Reviewing a minibinder against a Fido domain-containing protein from Bacilli

This site on a Fido domain-containing protein from Bacilli poses a problem of mixed chemistry. Aromatic rings and methionines lie among charged side chains and exposed loop backbone, so a binder must cover greasy surface without stranding polar groups.

Target sequence: MSIYYLTVEDISKMNAFQITNYSPEEQMGIKDLTALEMAVHQPSQNIFNQELYPAMEEKAAILMINIVKRHPFFNANKRTAIMAIDSFLQFNGYEVQFELEEGIQLVIDIATYETDDFENLKGHVSKVIKSKIIK

The binder has 68 residues and meets the target with two helices.

Starting sequence: SEYERLRRKFLKLKRKYLAQQEKVYRANAGDYSDEERERLAARLAELFFEFFDAHMKYFIAGIVEYLQ

Predicted complex (target, then binder):
């Protein structure tokens, strides 16, 4: 089975839905389209005919990190990131077992991570996601 | 409750979507006519829309339930 990857349109709909239904007073929309396109396309990236992020938890991790760190939307980036990785995994047949509070903590870990070692951050986020999903 | 209703709808549509995804995958392996493959793909797109909408509603309902 091929992997379904979320599109710019998919994630933008999630952001709009979050704002409309949870925080309607906040400004909606894409702040940085380049950042959003990077976040969307990185999970499927190949280099030298090899997937850069072959594991599903790695794909989800890179998607989440880019949305949280790069702030592609005006508002609700963190909530959108949580919804996006949940949706990504669910659409690819996974059961997602982490509670909303655990998703929020993962976002805090990403947002407060001060090291310049991206591979270490990705490894941490991937490990947490892997521990909370079942095929 | 509203949360449970949305959860049940989400889980039902997830099952339908994934089953249709498998049918489309098998049809593309060459066992079906072009017309049949097109019908299966159209059904998958329909289920995708329904599943995506149900997921968003269920996800938000989970936030509301958690905060209460």
């Amino acid at each position: 089975m091929s992997i379904y990857y979320l599109t710019v349109e998919d994630i933008s709909k999630m952001n709009a839905f979050q704002i409309t239904n949870y925080s309607p007073e906040e400004q909606m929309g894409i702040k940085d389209l380049t950042a959003l396109e990077m976040a969307v396309h990185q999970p499927s990236q190949n280099i030298f005919n090899q997937e850069l992020y072959p594991a599903m938890e790695e794909k989800a991790a890179i998607l989440m990190i880019n949305i949280v760190k790069r702030h592609p939307f005006f508002n609700a980036n963190k909530r959108t990131a949580i919804m996006a990785i949940d949706s990504f995994l669910q659409f690819n047949g996974y059961e997602v077992q982490f509670e909303l509070e655990e998703g929020i903590q993962l976002v805090i870990d990403i947002a407060t991570y001060e090291t310049d070692d991206f591979e270490n951050l990705k490894g941490h986020v991937s490990k947490v996601i892997k521990s909370k999903i079942i095929k | 409750s509203e949360y449970e209703r949305l959860r049940r709808k989400f889980l039902k549509l997830k099952r339908k979507y994934l089953a249709q995804q498998e049918k489309v995958y098998r049809a593309n392996a060459g066992d079906y006519s072009d017309e049949e493959r097109e019908r299966l793909a159209a059904r998958l797109a329909e289920l995708f829309f329904e599943f995506f909408d149900a997921h968003m509603k269920y996800f938000i309902a989970g936030i509301v339930e958690y905060l209460q």

All structures and effects described here come from computational prediction, not measurement. Each mutant is made from, and compared with, the parent sequence, meaning the best design up to that point.

1. Y25->D replaces a tyrosine on binder helix 1 that rests against target M1. With aspartate in place, the binder is predicted to outbind the parent sequence by a wide margin, and the mutation is kept. D25 retains the contact and hydrogen bonds to the backbone and side chain of target S2, which probably explains the gain.

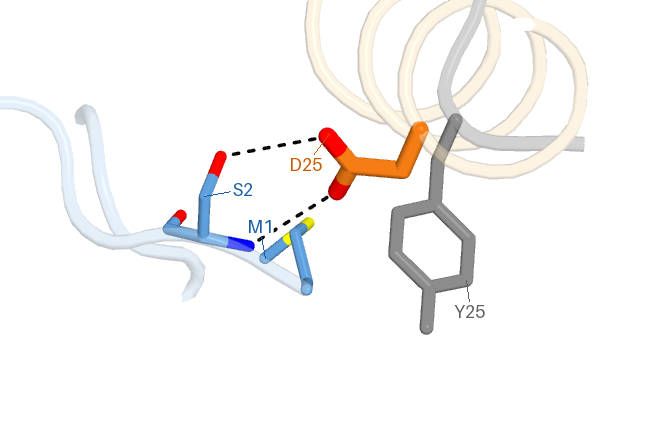
Y25->D beside target M1 and S2, with the old side chain gray, the new one orange and target residues blue. Each close-up shows one of several predicted models, with close polar atoms joined by dashes; only those that persist from model to model count as bonds in the text.

2. F52->Y adds a hydroxyl to a helix 2 ring lying among target D10, K13, M14 and F91. The mutation is predicted to be strongly unfavorable for binding and is dropped. Y52 hydrogen bonds to the backbone of target D10 but leaves K13 and M14, and binder D25 loses its bonds to target S2. Accommodating the hydroxyl may shift the whole binder.

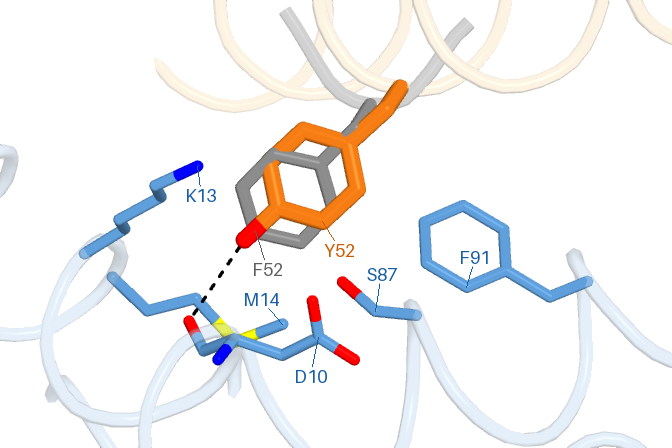
F52->Y among target D10, K13, M14 and F91.

3. D25->L removes the binder's hydrogen-bonding partner for target S2, while I60->M alters a helix 2 contact with target F17, Q18 and M83. When both are introduced, the modelled complex is far weaker, so the parent sequence stands. M60 additionally reaches target Y22, but L25 only grazes S2. The lost hydrogen bonds are a plausible cause, though neither mutation is tested alone.

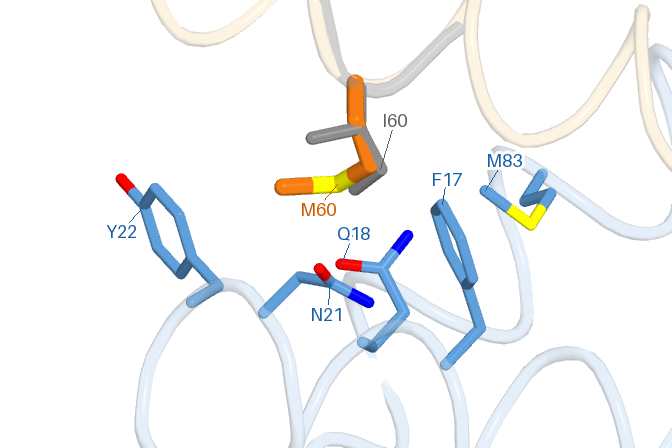
I60->M near target F17, Q18, Y22 and M83.

4. K14->L changes a helix 1 lysine that hydrogen bonds to target Q90 and the Y94 backbone, and D25->G removes the side chain bonded to target S2. With these in place, the binder is expected to fall far short of the parent sequence, and both are discarded. No reliable binding arrangement emerges, perhaps because helix 1 loses polar anchors at both positions.

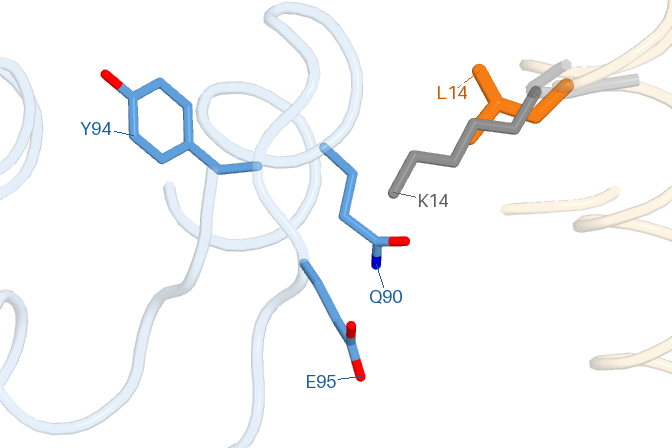
K14->L beside target Q90, Y94 and E95.

5. F59->N puts a small amide in place of the helix 2 ring covering target I82, M83 and D86. It is computed to be highly unfavorable for binding and is not kept. The binder cannot be placed with confidence; presumably asparagine is too small and polar for this largely hydrophobic patch.

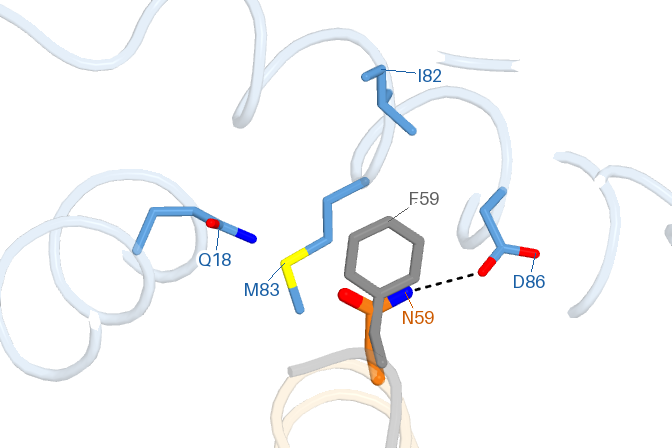
F59->N facing target I82, M83 and D86.

6. D25->W and F59->Y enlarge the binder residues that meet target M1 and S2, and target I82, M83 and D86, respectively. When they are introduced, the predicted complex is much weaker, and the parent sequence stays. Its geometry is too uncertain to interpret. Either the lost aspartate or a hydroxyl against nonpolar surface could be responsible.

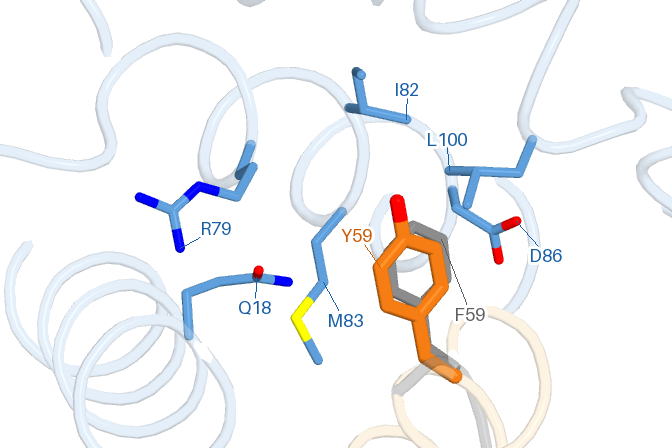
F59->Y near target R79, I82, M83 and D86.

7. M56->I swaps a helix 2 methionine touching target M14, F17 and M83 for a branched side chain. With isoleucine there, the binder is predicted to underperform the parent sequence badly, so methionine remains. Of those partners, I56 reaches only F17, suggesting that methionine's length and flexibility let it span the patch.

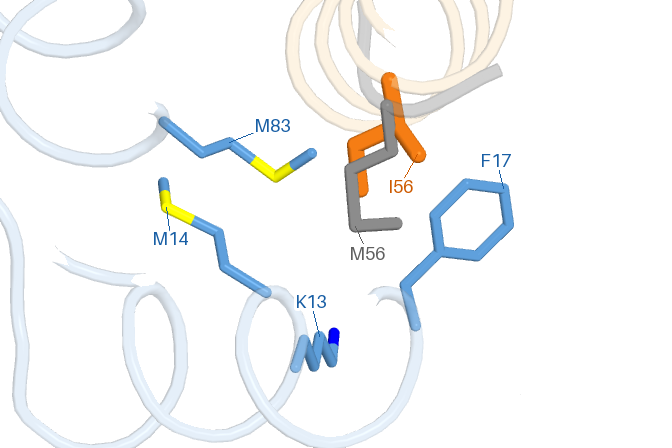
M56->I among target M14, F17 and M83.

8. Y66->Q replaces a tyrosine near the end of helix 2 that touches target L100 and hydrogen bonds to E101. The mutation is predicted to be favorable for binding and is carried forward. Q66 stays against target L100 and bonds to its backbone, while binder I63 gains contact with target Y22. The backbone may be a steadier partner than a flexible glutamate.

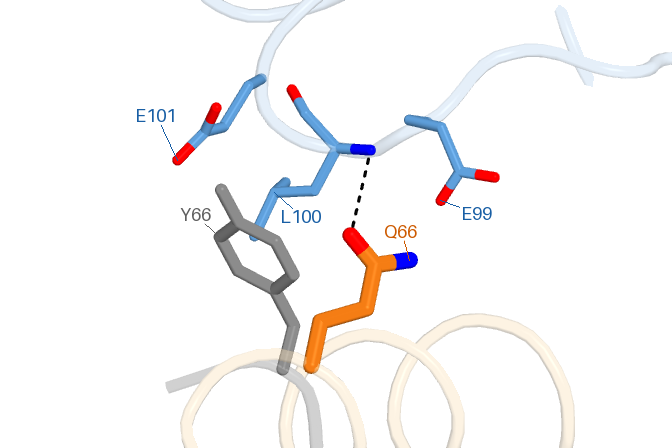
Y66->Q beside target E99, L100 and E101.

9. L18->F on helix 1 joins F51->I and F59->W on helix 2. In the parent sequence, L18 touches target G93, F51 meets target Q90 and F91, and F59 covers target I82, M83 and D86. When all three are introduced, the modelled complex is far weaker, and none is kept. F18 spreads across more of the target, but I51 loses target Q90, W59 loses target D86, and D25 loses its bond to the target S2 backbone. The larger rings may unseat the helices.

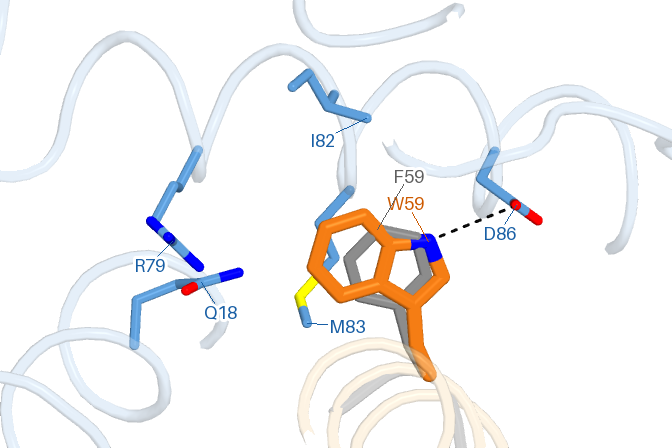
F59->W near target R79, I82, M83 and D86.

10. F59->Q sets a longer amide than asparagine where the ring meets target I82, M83 and D86. With glutamine in place, predicted binding falls well below that of the parent sequence, and F59 is retained. There is again no trustworthy pose, so extra length apparently cannot substitute for the ring.

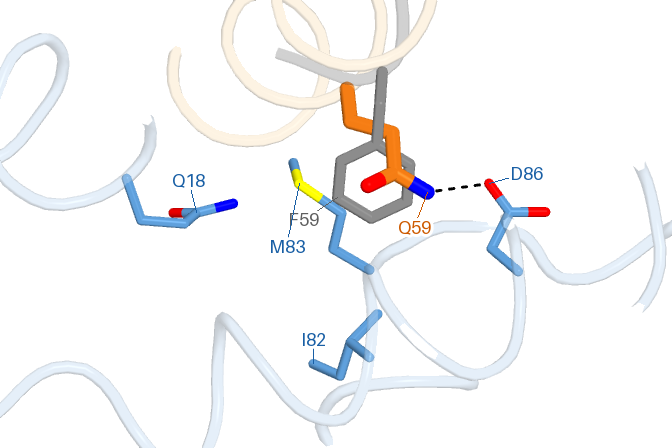
F59->Q facing target I82, M83 and D86.

11. Q21->F enlarges a helix 1 residue that skims target M1, S2, Y4 and F91, while F51->V and F52->A remove binder rings beside target F91. The combination is computed to be unfavorable for binding and is set aside. F21 meets target Y4, but V51 and A52 touch only target F91. Uncovering target D10, K13 and M14 at position 52 may outweigh the new contact.

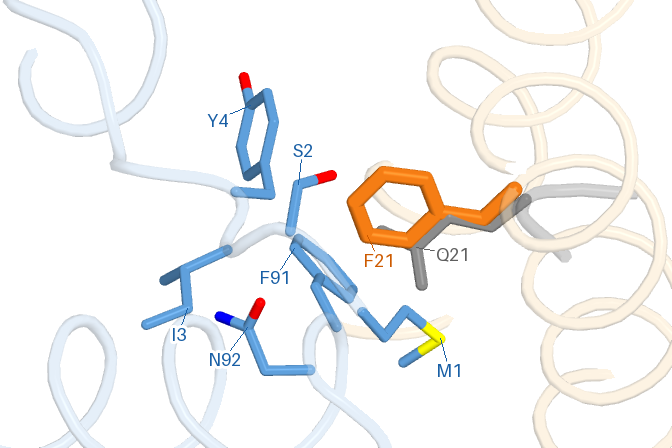
Q21->F near target M1, S2, Y4 and F91.

12. Y17->L replaces a helix 1 ring against target F91, and Q21->F again changes the glutamine lying loosely by the target's N-terminus. When the pair is introduced, the complex is predicted to be much weaker, and neither is adopted. No dependable structure is available to explain why. Both mutants containing F21 lose ground, but neither isolates it.

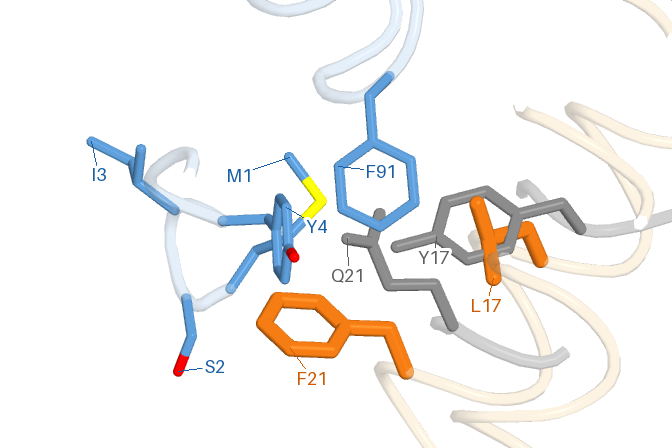
Q21->F and Y17->L near target M1, Y4 and F91.

13. L18->K, F51->M and F59->L alter the binder's contacts with target G93, with Q90 and F91, and with I82, M83 and D86, respectively. With these in place, the binder is expected to trail far behind the parent sequence, which is retained. Its placement is unresolved. The result fits the other F59 replacements, although the accompanying mutations may contribute.

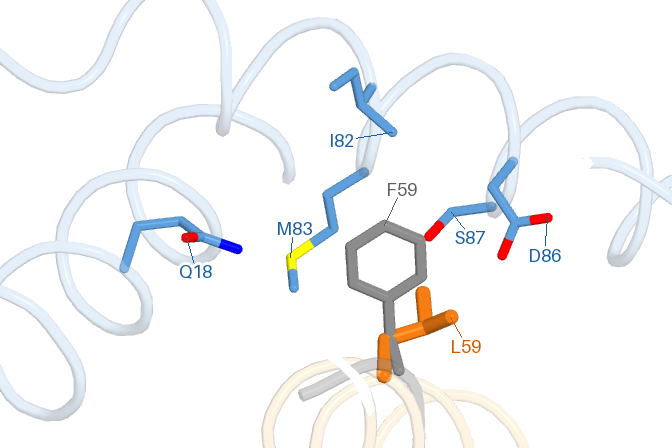
F59->L beside target I82, M83, D86 and S87.

14. F49->E and I63->E add acids to helix 2, where F49 has no consistent target contact and I63 touches target Y22 and L100. The pair is predicted to be favorable for binding and enters the parent sequence. E63 hydrogen bonds to target Y22 while still touching L100, and E49 brushes target K13. The new bond and attraction to the lysine may both help, but their shares cannot be separated.

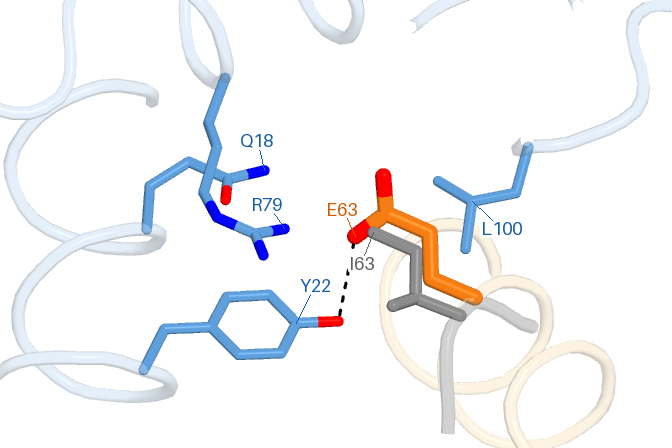
I63->E among target Y22, R79 and L100.

15. Y32->A trims a binder loop residue with no lasting target contact, F51->A removes a ring against target F91, and L67->M changes a helix 2 contact with target L100. When they are introduced, the modelled complex is tighter, and all three are kept. M67 bridges target Y22 and L100. A51 still touches target F91, which binder F10 and Y17 now also reach. The smaller residue may let helix 1 settle closer, though no single mutation can be credited.

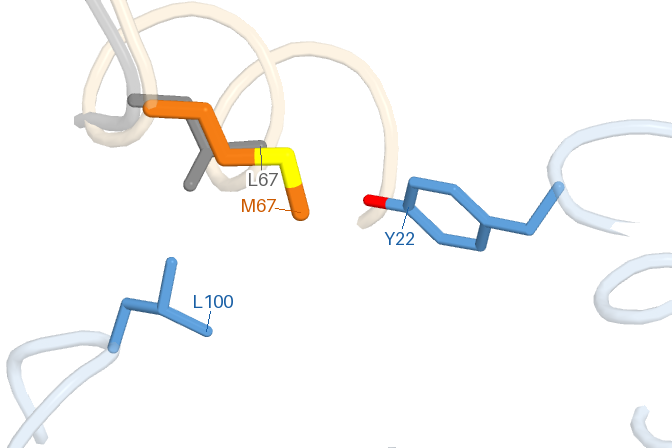
L67->M beside target Y22 and L100.

16. Q21->N shortens a glutamine that now touches target M1 and hydrogen bonds to the S2 backbone. With asparagine in place, the binder is predicted to roughly match the parent sequence, which stays unchanged. N21 keeps the M1 contact but loses the bond, while binder E63 gains a salt bridge to target R79. The lost bond may be minor, or the changes may offset each other.

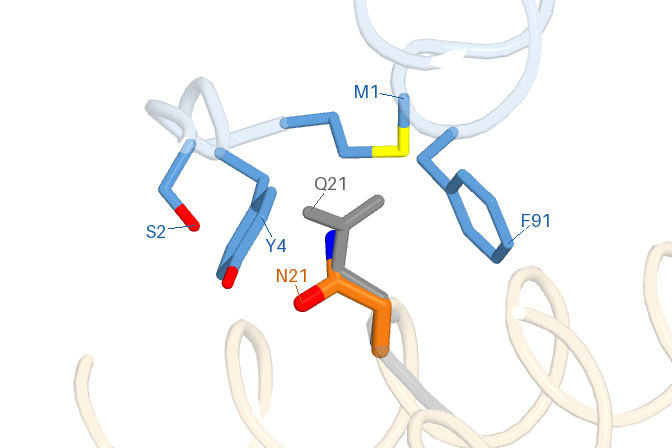
Q21->N near target M1, S2 and Y4.

17. K14->R changes the lysine bonded to target Q90 and Y94, and H55->F replaces a helix 2 histidine that hydrogen bonds to target D86 and touches S87 and F91. Together they are computed to be about neutral for binding and are not adopted. R14 adds bonds to the backbone of target Q90 and G93, while F55 trades the D86 bond for contact with target M83. Gains and losses may cancel.

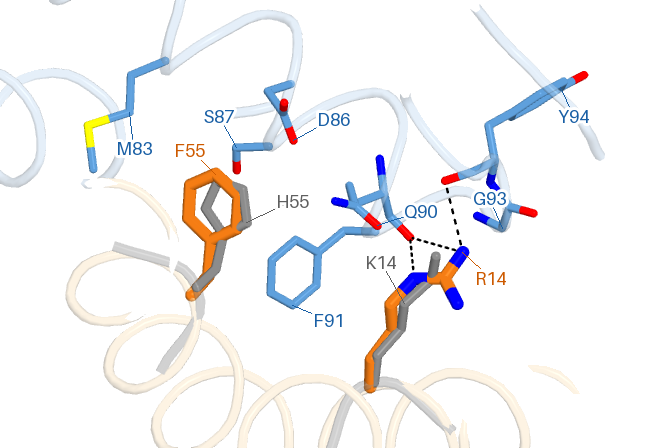
H55->F and K14->R near target D86, Q90, G93 and Y94.

18. F52->L removes the ring among target D10, K13, M14 and F91, while H55->L and E63->R replace the binder's hydrogen-bonding partners for target D86 and Y22. When these are introduced, the predicted complex is weaker, and the parent sequence stands. L52 reaches only target F91, L55 rests against target S87 and Q90, and R63 touches target Y22 and L100. Both hydrogen bonds are gone, which probably compounds the thinner packing.

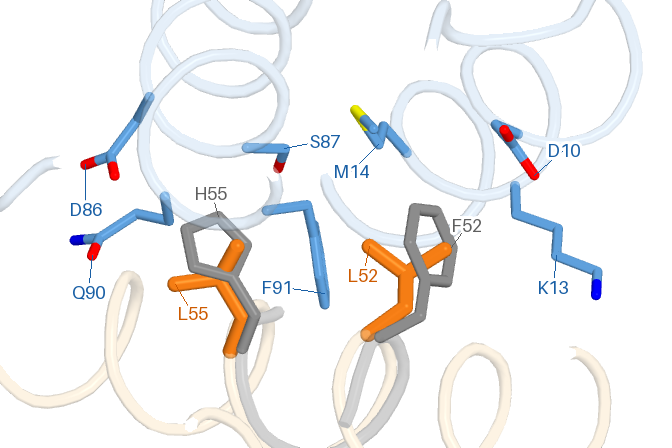
H55->L and F52->L among target M14, D86, S87 and F91.

The best design overall is mutant 15, which carries Y25->D, Y32->A, F49->E, F51->A, I63->E, Y66->Q and L67->M. It is predicted to bind far better than the start, and its interface is modelled with confidence.

Final sequence: SEYERLRRKFLKLKRKYLAQQEKVDRANAGDASDEERERLAARLAELFEEAFDAHMKYFIAGEVEQMQ

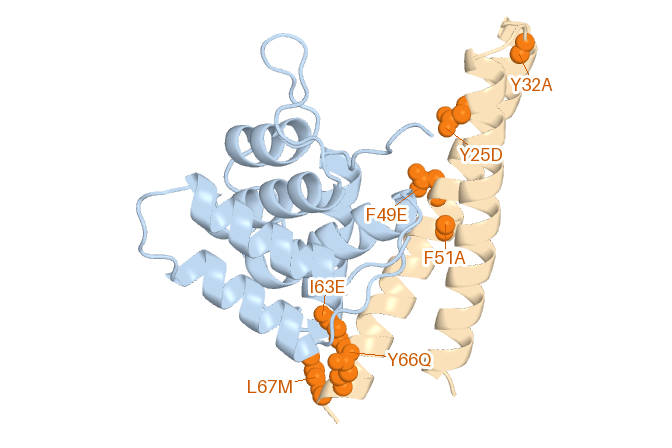
The final complex, with the target pale blue, the binder pale orange and side chains that differ from the start as orange spheres.

Against this target, the predictions favor a closely fitted hydrophobic center on binder helix 2: phenylalanine at 52 against target M14 and F91, flexible methionine at 56 across target M14, F17 and M83, and phenylalanine at 59 over target I82 and M83. Position 51 can be as small as alanine, at least alongside the mutations that accompany it.

Around that center, they favor hydrogen-bonding side chains, most clearly aspartate at 25 for target S2, followed by glutamine at 66 for the target L100 backbone. Combined mutations give less direct support to lysine or arginine at 14 near target Q90 and Y94, glutamate at 63 for target Y22, methionine at 67, and glutamate at 49, which forms a salt bridge with target K13 in the final model.

The predictions argue against a hydroxyl at 52, isoleucine at 56 and amides at 59. Every mutant that gives up D25, F52 or F59 is predicted to bind less well, even when it gains contacts elsewhere.